The target was a helicase/UvrB N-terminal domain-containing protein from Leuconostoc, possibly a single domain of it: MNSLKEMLENDERFAKNKVSDEELQAWREKVEREDQERVRQALFNNRARIYKRDSVWGTSGEQTFTFQKWNPKVQPNQKLAHDIWKKSAEITKRMFDSNFNVLFYGEAGTGKTAMVLAIIDALKQHSNKLSMFVSVMDLRELIMYDFNDNEAAIKIKTLSDQCVKLMC

The starting design was a 67-residue minibinder: SEAAEPRIYRLNGSDGGYITFMLAVDPDMDEEDREVLELFLRRVLKMDDEEVEEIMDDVAEEIEESE

Modelled complex:
Amino acid sequence: MNSLKEMLENDERFAKNKVSDEELQAWREKVEREDQERVRQALFNNRARIYKRDSVWGTSGEQTFTFQKWNPKVQPNQKLAHDIWKKSAEITKRMFDSNFNVLFYGEAGTGKTAMVLAIIDALKQHSNKLSMFVSVMDLRELIMYDFNDNEAAIKIKTLSDQCVKLMC
Amino acid sequence: SEAAEPRIYRLNGSDGGYITFMLAVDPDMDEEDREVLELFLRRVLKMDDEEVEEIMDDVAEEIEESE
Repeated sequence: MNSLKEMLENDERFAKNKVSDEELQAWREKVEREDQERVRQALFNNRARIYKRDSVWGTSGEQTFTFQKWNPKVQPNQKLAHDIWKKSAEITKRMFDSNFNVLFYGEAGTGKTAMVLAIIDALKQHSNKLSMFVSVMDLRELIMYDFNDNEAAIKIKTLSDQCVKLMC
Repeated sequence: SEAAEPRIYRLNGSDGGYITFMLAVDPDMDEEDREVLELFLRRVLKMDDEEVEEIMDDVAEEIEESE
């Protein structure tokens, strides 16, 4: 029984051409979801870029650092470096489920900047949370040397108002 | 004085949505640095007066004590 009708029904080209209204609607919805996700990701990436640009960096300028790049074995005090790594990971885990701001108080060379940068990276990568780094000494220089009546206030207001909810 | 891990303060204030500020301050903070930190806590984080005073007192105490 090799009817022409049976042969055509077994041809995947013809099977692919029989798109039901339900399949067409599902395809449209898939494309729409994919487009919306692309837009959402682009907005998030742009906001992340702006937050990093508008962060108040120390004398080294904009920096990146990650938990993966942290190697206590190459530090002068390996135990301290490892303990700071562990403390940073603990803080990051608590911040996955809670939104709070953090003040890091400590001397230069104690790993403060490495802590902050690793935490910021991990929050961005694993929970879509954006953070700004603010060196208080460098913020003072910005305020002190930017004497236009409102430029420093505009920066502070922008920081306060940049809590844009990109998440849907 | 000792070489110590950074001290970490959780700052409670108005919910800023997805933004989290990571403030860094050194023990060499002078009076102008204190004023800037306090301004940030009040204006950017919108913390209430009691919380700001607690944080500022803790930071000032650490600076002035023999550590």

The site centered on two target strands, Val102–Tyr105 and Leu130–Ser135. The binder's second strand paired with both, and its first strand paired with the outer edge of Val102–Tyr105. Its first helix lay against target Val136, Leu139 and Arg140, while its second reached target Tyr105. Every structure and outcome here was computed rather than measured. Each design mutated the parent, meaning the best binder up to that point.

## Design 1: Leu11 and Ile19

Leu11→Phe and Ile19→Ser were made together. Leu11 had touched target Asn101, Val102 and Leu103, and Ile19 target Tyr51, Met132 and Cys163. Honestly, the mutant looked like a step backward in predicted binding. It could not be placed reliably; crowding at 11 or lost hydrophobic surface at 19 may have been responsible.

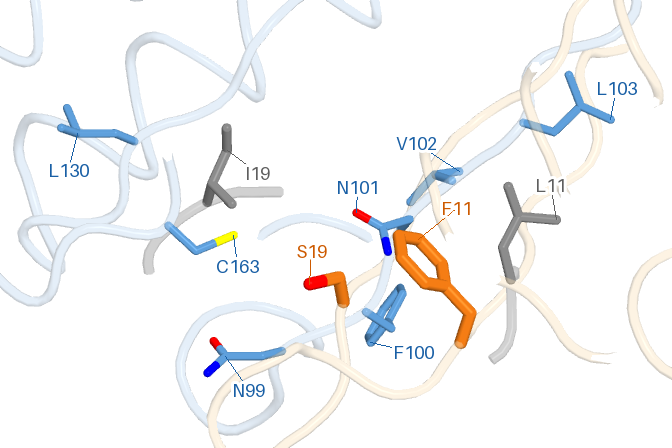
Leu11→Phe and Ile19→Ser overlaid on the parent's pose near target Asn101, Leu103 and Cys163, with old side chains gray, new ones orange and target residues blue. These views use one predicted model apiece and draw its polar contacts as dashes; only those that persist from model to model count as bonds in the text.

## Design 2: Leu11, Asp15 and Ile63

This design combined Leu11→Trp, Asp15→Met and Ile63→Met. Leu11 had lain along target Asn101–Leu103, Asp15 had grazed target Asn99, and Ile63 had met target Tyr105. The combination seemed strongly unfavorable to modelled binding. No dependable complex emerged. Tryptophan may have been too bulky, though it was not tested alone.

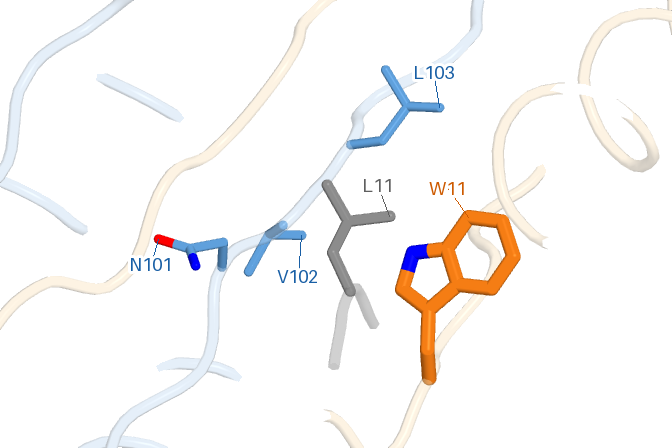
Leu11→Trp overlaid on the parent's pose beside target Asn101, Val102 and Leu103.

## Design 3: Tyr18, Leu37 and Phe40

Tyr18→Leu, Leu37→Phe and Phe40→Gly changed residues that had touched, respectively, target Leu130 and Met167, Leu103 and Val136, and Val134 and Leu139. Together they greatly weakened predicted binding and left the pose uncertain. Glycine removes a hydrophobic side chain and destabilizes helices, making it a plausible suspect.

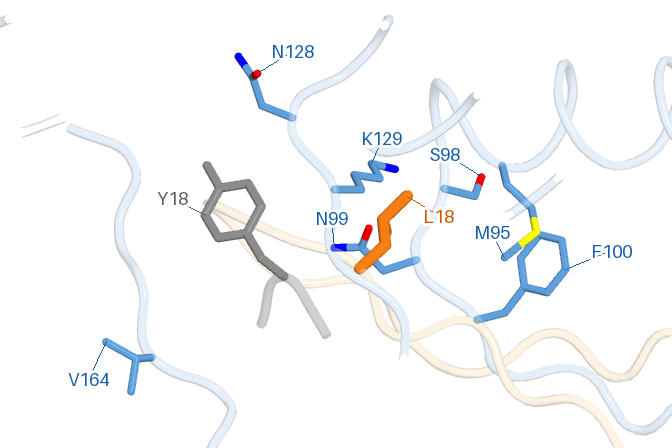
Tyr18→Leu overlaid on the parent's pose near target Asn99, Asn128 and Lys129.

## Design 4: Arg43

Arg43→Ser replaced a helix residue that had only brushed target Ser160. Against the parent, its computed binding was judged far worse, with no trustworthy pose. So faint a contact did not explain the loss; serine may have supported the helix less well.

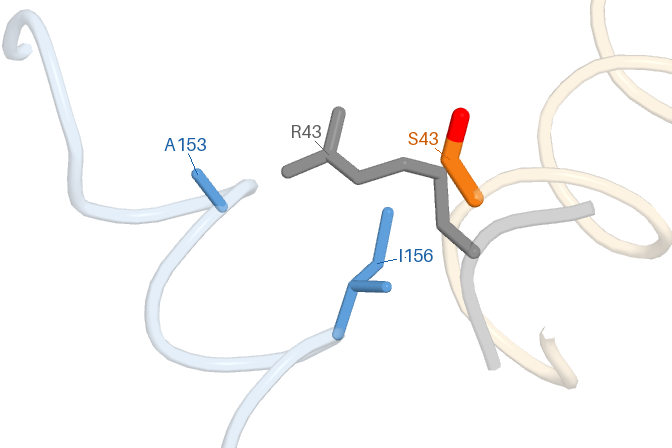
Arg43→Ser overlaid on the parent's pose near target Ala153 and Ile156.

## Design 5: Tyr9

Tyr9→Arg replaced a ring that had rested on target Leu103 and Tyr105. With it, the predicted complex was about as tight as before, and the parent stayed. Arginine lost the side-chain contacts but kept the backbone hydrogen bond to target Leu103, suggesting that strand pairing mattered more than the ring.

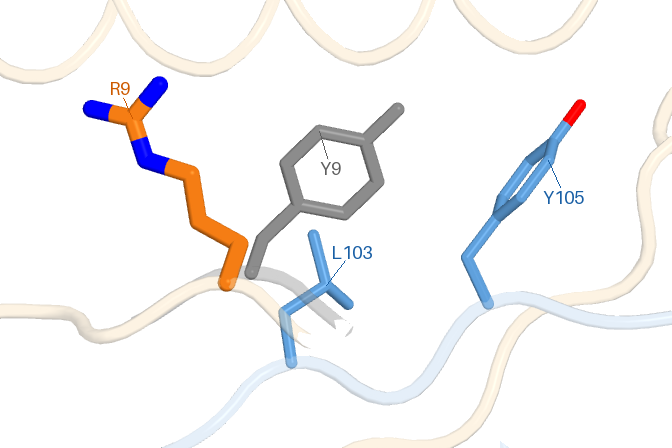
Tyr9→Arg beside target Leu103 and Tyr105.

## Design 6: Arg7

Arg7→Gln altered a strand residue that had met target Tyr105 through both backbone and side chain. The mutant looked like an improvement in predicted binding and became the parent. Glutamine kept both interactions. Elsewhere, binder Glu32 settled against target Arg140, and binder Asp26 lost its salt bridge to target Lys112. These shifts offered no clear explanation for the gain.

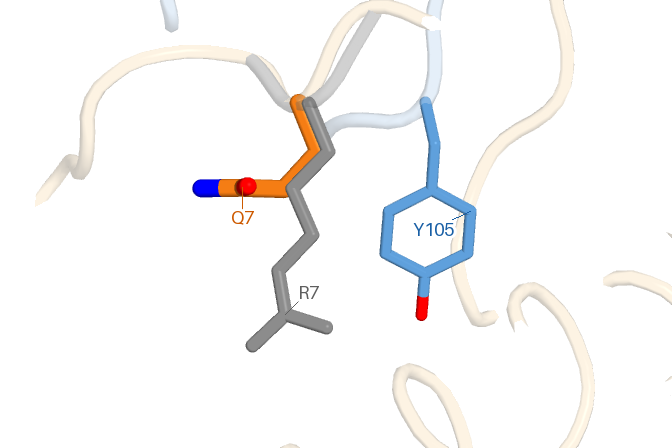
Arg7→Gln beside target Tyr105.

## Design 7: Val44

Val44→Gln changed a helix residue that had sat against target Ser160. It proved highly unfavorable to modelled binding, and the pose was unreliable. With target Ile156 and Leu159 nearby, the spot probably suited a compact hydrophobic group better than a longer polar one.

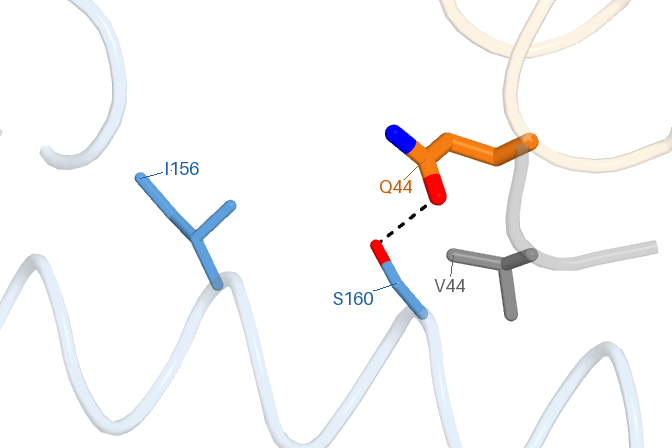
Val44→Gln near target Ile156 and Ser160.

## Design 8: Glu2 and Arg10

Glu2→Pro accompanied Arg10→Glu. Glu2 had made no lasting target contact, while Arg10 had touched target Phe100 close to the like-charged target Arg94. The pair left predicted binding essentially unchanged and was not kept. Glu10 retained the Phe100 contact and formed a salt bridge with Arg94, but surface charge pairs often gain little because water competes for them.

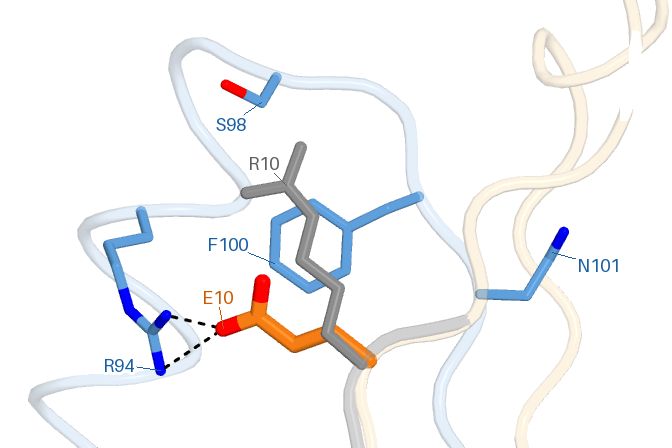
Arg10→Glu near target Arg94 and Phe100.

## Design 9: Glu62

Glu62→Tyr changed a second-helix residue that had leaned on target Tyr105. Its computed binding was judged far worse than the parent's. Tyrosine kept that contact and added a hydrogen bond to the target Gly106 backbone, but binder Pro27 lost target Tyr105 and binder Tyr9 lost target Leu103. The ring may have displaced its neighbors.

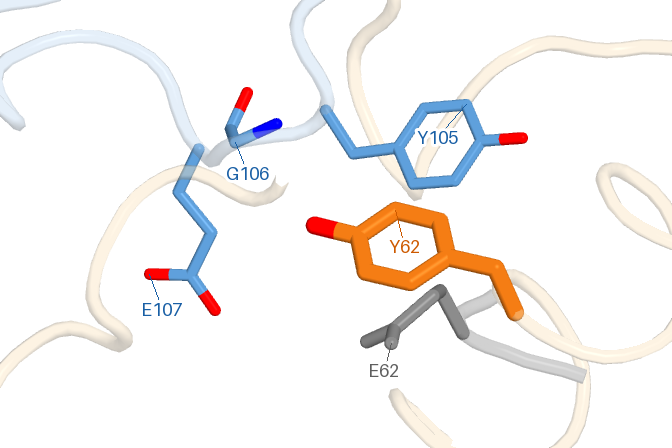
Glu62→Tyr beside target Tyr105, Gly106 and Glu107.

## Design 10: Ala4 and Val36

Ala4→Pro came with Val36→Ile. Ala4 had skimmed target Leu80 and Thr110, and Val36 had nestled among target Val136, Leu139 and Arg140. The modelled complex was about as tight as the parent's, so neither mutation advanced. Isoleucine kept the same partners, suggesting room for an extra carbon but little reward for it.

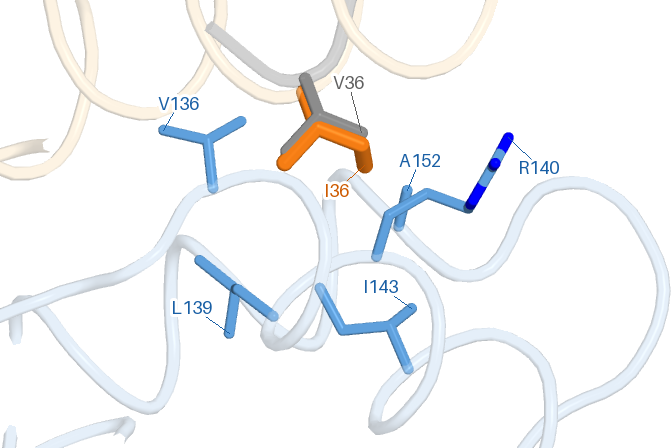
Val36→Ile among target Val136, Leu139, Arg140 and Ile143.

## Design 11: Leu11 and Gly16

Leu11→Gln was paired with Gly16→Ala. Leu11 had covered target Asn101–Leu103, and Gly16 had lightly touched target Cys163. Honestly, this looked like a large step backward in predicted binding, with no credible pose. Leucine may have offered the right size and hydrophobicity, since Phe, Trp and Gln all accompanied losses, but each came with other mutations.

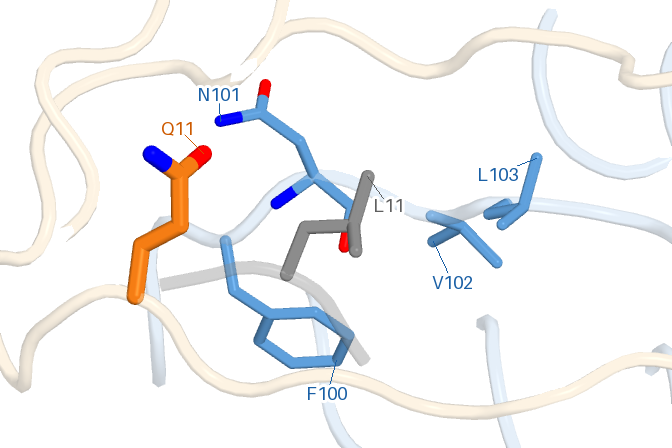
Leu11→Gln overlaid on the parent's pose near target Asn101, Val102 and Leu103.

## Design 12: Pro6, Ser14 and Met29

The mutations were Pro6→Met, Ser14→Asn and Met29→Leu. Pro6 had touched target Ile84, Thr110 and Lys112, Ser14 nothing consistently, and Met29 target Met137. The set seemed unfavorable to modelled binding. Met6 reached target Phe104 and Met115 but left Thr110, while binder Leu29 and Asp33 both lost target Met137. That loss, or a floppier loop without proline, may have outweighed the new contacts.

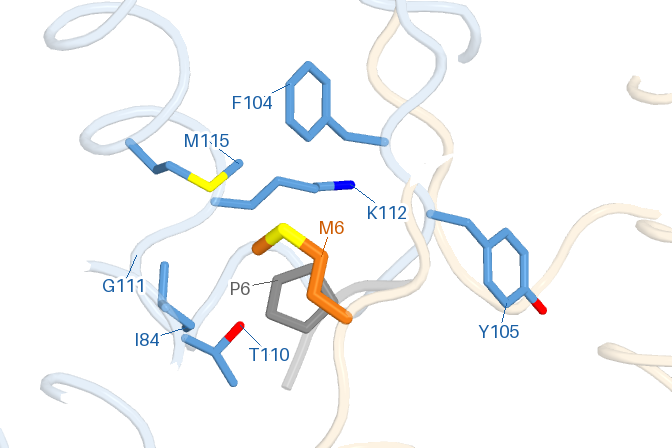
Pro6→Met among target Ile84, Phe104, Lys112 and Met115.

## Design 13: Asn12, Met22 and Ala24

This design introduced Asn12→Gly, Met22→Phe and Ala24→Val. Asn12 had no regular partner. Met22 had occupied a pocket including target Met95, Val102, Phe104, Val116 and Ile120, and Ala24 had touched target Lys112 and Phe133. The trio strengthened predicted binding and became the parent.

Phe22 reached further, to target Ile119 and Leu123, Val24 kept alanine's partners, and Gly12 grazed target Asn101. Binder Asp26 regained its salt bridge to target Lys112. A fuller pocket and valine's preference for strands were plausible reasons, though no mutation was isolated.

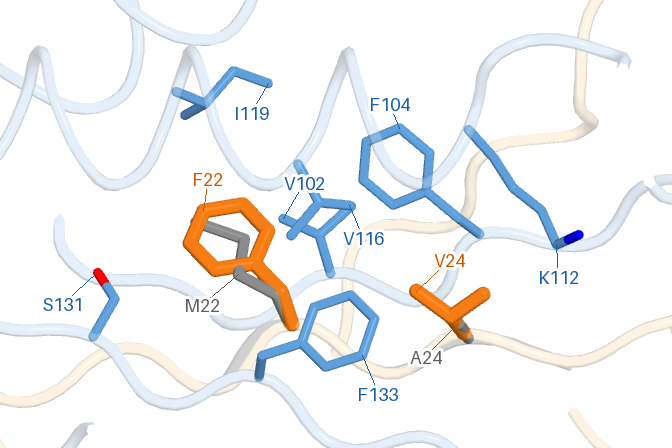
Met22→Phe and Ala24→Val near target Phe104, Val116, Ile119 and Phe133.

## Design 14: Glu5 and Asp26

Glu5→Asp was combined with Asp26→His. Glu5 had lain against target Leu80 and Ile84, and Asp26 had touched target Met137 and paired with target Lys112. Computed binding was judged worse than the parent's. The shorter Asp5 only brushed Leu80, and His26 kept Met137 but lost the salt bridge. Either loss could have contributed.

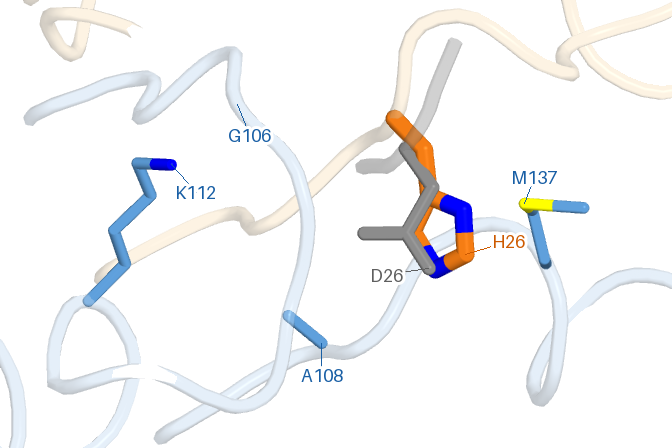
Asp26→His near target Lys112 and Met137.

## Design 15: Pro27, Leu37 and Glu62

Here the mutations were Pro27→Leu, Leu37→Phe and Glu62→Lys. Pro27 had touched target Tyr105–Glu107, Leu37 target Leu103 and Val136, and Glu62 target Tyr105. With them, the predicted complex was weaker. Phe37 and Lys62 kept those partners, while Leu27 gained a backbone hydrogen bond to target Gly106 but lost Glu107. The contacts did not identify a cause.

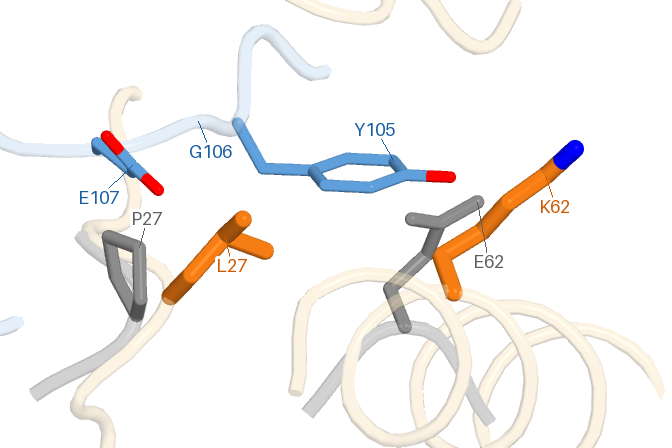
Pro27→Leu and Glu62→Lys around target Tyr105, Gly106 and Glu107.

## Design 16: Tyr18, Leu23 and Leu45

Tyr18→Val, Leu23→Phe and Leu45→Asn were tried together. Tyr18 had touched target Leu166 and Met167, Leu23 target Leu103, Val134 and Val136, and Leu45 target Asn101. The mutant looked like a major step backward in modelled binding and could not be placed with confidence. Phenylalanine may have crowded the central strand, though the other mutations also removed nonpolar surface.

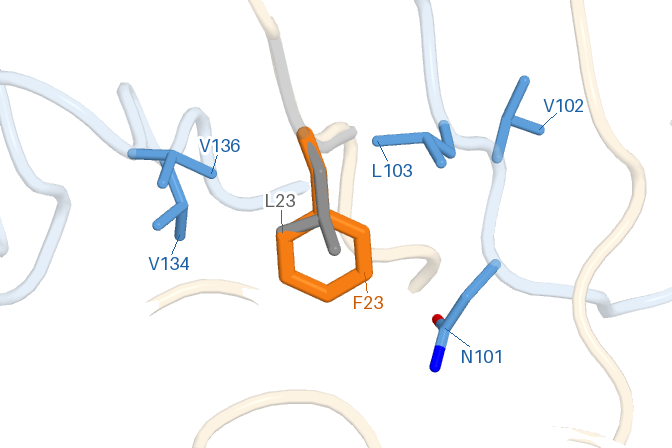
Leu23→Phe overlaid on the parent's pose among target Leu103, Val134 and Val136.

## Design 17: Glu5, Phe21 and Leu37

This design carried Glu5→Pro, Phe21→Tyr and Leu37→Val. Glu5 had met target Leu80 and Ile84, Phe21 target Asn101, Met132, Leu159 and Cys163, and Leu37 target Leu103 and Val136. The combination seemed unfavorable to predicted binding. Tyr21 hydrogen-bonded to the backbone of target Leu159 and Cys163, but Pro5 lost target Ile84 and Val37 lost target Leu103. The new bonds may not have repaid the lost packing.

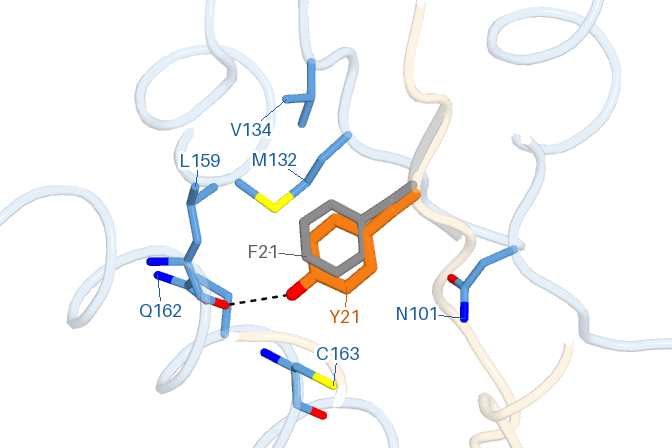
Phe21→Tyr near target Met132, Leu159 and Cys163.

## Design 18: Ile19 and Arg43

Ile19→Pro was paired with Arg43→Phe. Ile19 had touched target Tyr51, Met132, Gln162, Cys163 and Leu166, while Arg43 had skimmed target Ile156 and Ser160. The pair strengthened predicted binding and was kept.

Pro19 retained target Tyr51 and Met132 and added Ser131, giving up the rest. The Phe43 backbone hydrogen-bonded to target Ser160, and binder Tyr18 gained target Lys129. Proline may have stiffened the loop while keeping nonpolar contact, which serine could not offer, but either mutation might have driven the gain.

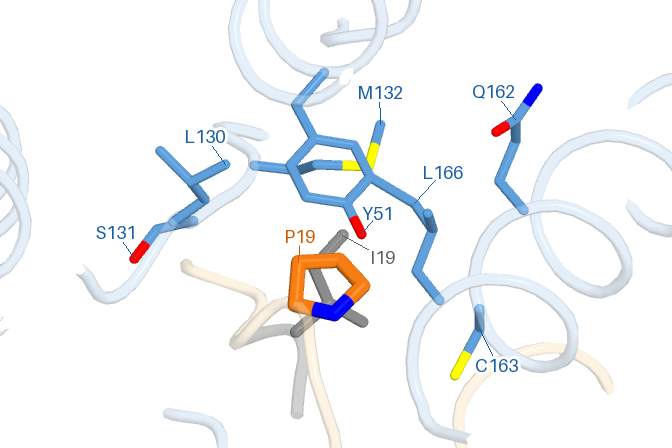
Ile19→Pro near target Tyr51, Ser131 and Met132.

## The resulting binder

Design 18 was best overall, with a confidently modelled interface and far better predicted binding than the start. It carried Arg7→Gln, Asn12→Gly, Ile19→Pro, Met22→Phe, Ala24→Val and Arg43→Phe.

Its sequence was: SEAAEPQIYRLGGSDGGYPTFFLVVDPDMDEEDREVLELFLRFVLKMDDEEVEEIMDDVAEEIEESE

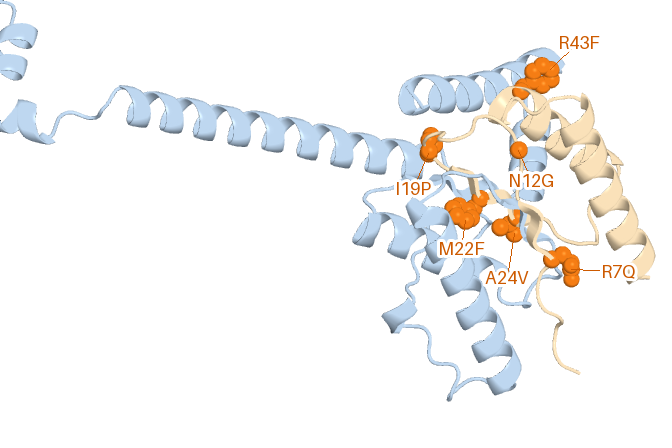
The final complex, with the target pale blue, the binder pale orange and side chains changed from the start as orange spheres.

## What the target wants

The predictions favored a binder whose strand at 20–25 paired with both target strands, backed by backbone bonds from 7, 9 and 11. The best version put phenylalanine at 22, in the pocket around target Phe104, Val116 and Ile119, with Phe21, Leu23 and Val24 alongside. Glutamine at 7 was the only gain traced to a single mutation; Gly12, Pro19, Phe22, Val24 and Phe43 were supported only in combination.

They also favored keeping hydrophobic side chains at binder 11, 37, 40 and 44, with valine or isoleucine at 36. Acids at binder 26, 30, 32 and 33 complemented target Lys112 and Arg140. Positions 9 and 10 appeared tolerant.

The clearest things to avoid were serine at 43, glutamine at 44 and tyrosine at 62, each sharply unfavorable alone. Replacing Leu11 or Tyr18, or enlarging Leu23, was suspect on less direct evidence. An added hydrogen bond or salt bridge did not reliably improve predicted binding, especially where nearby packing was lost.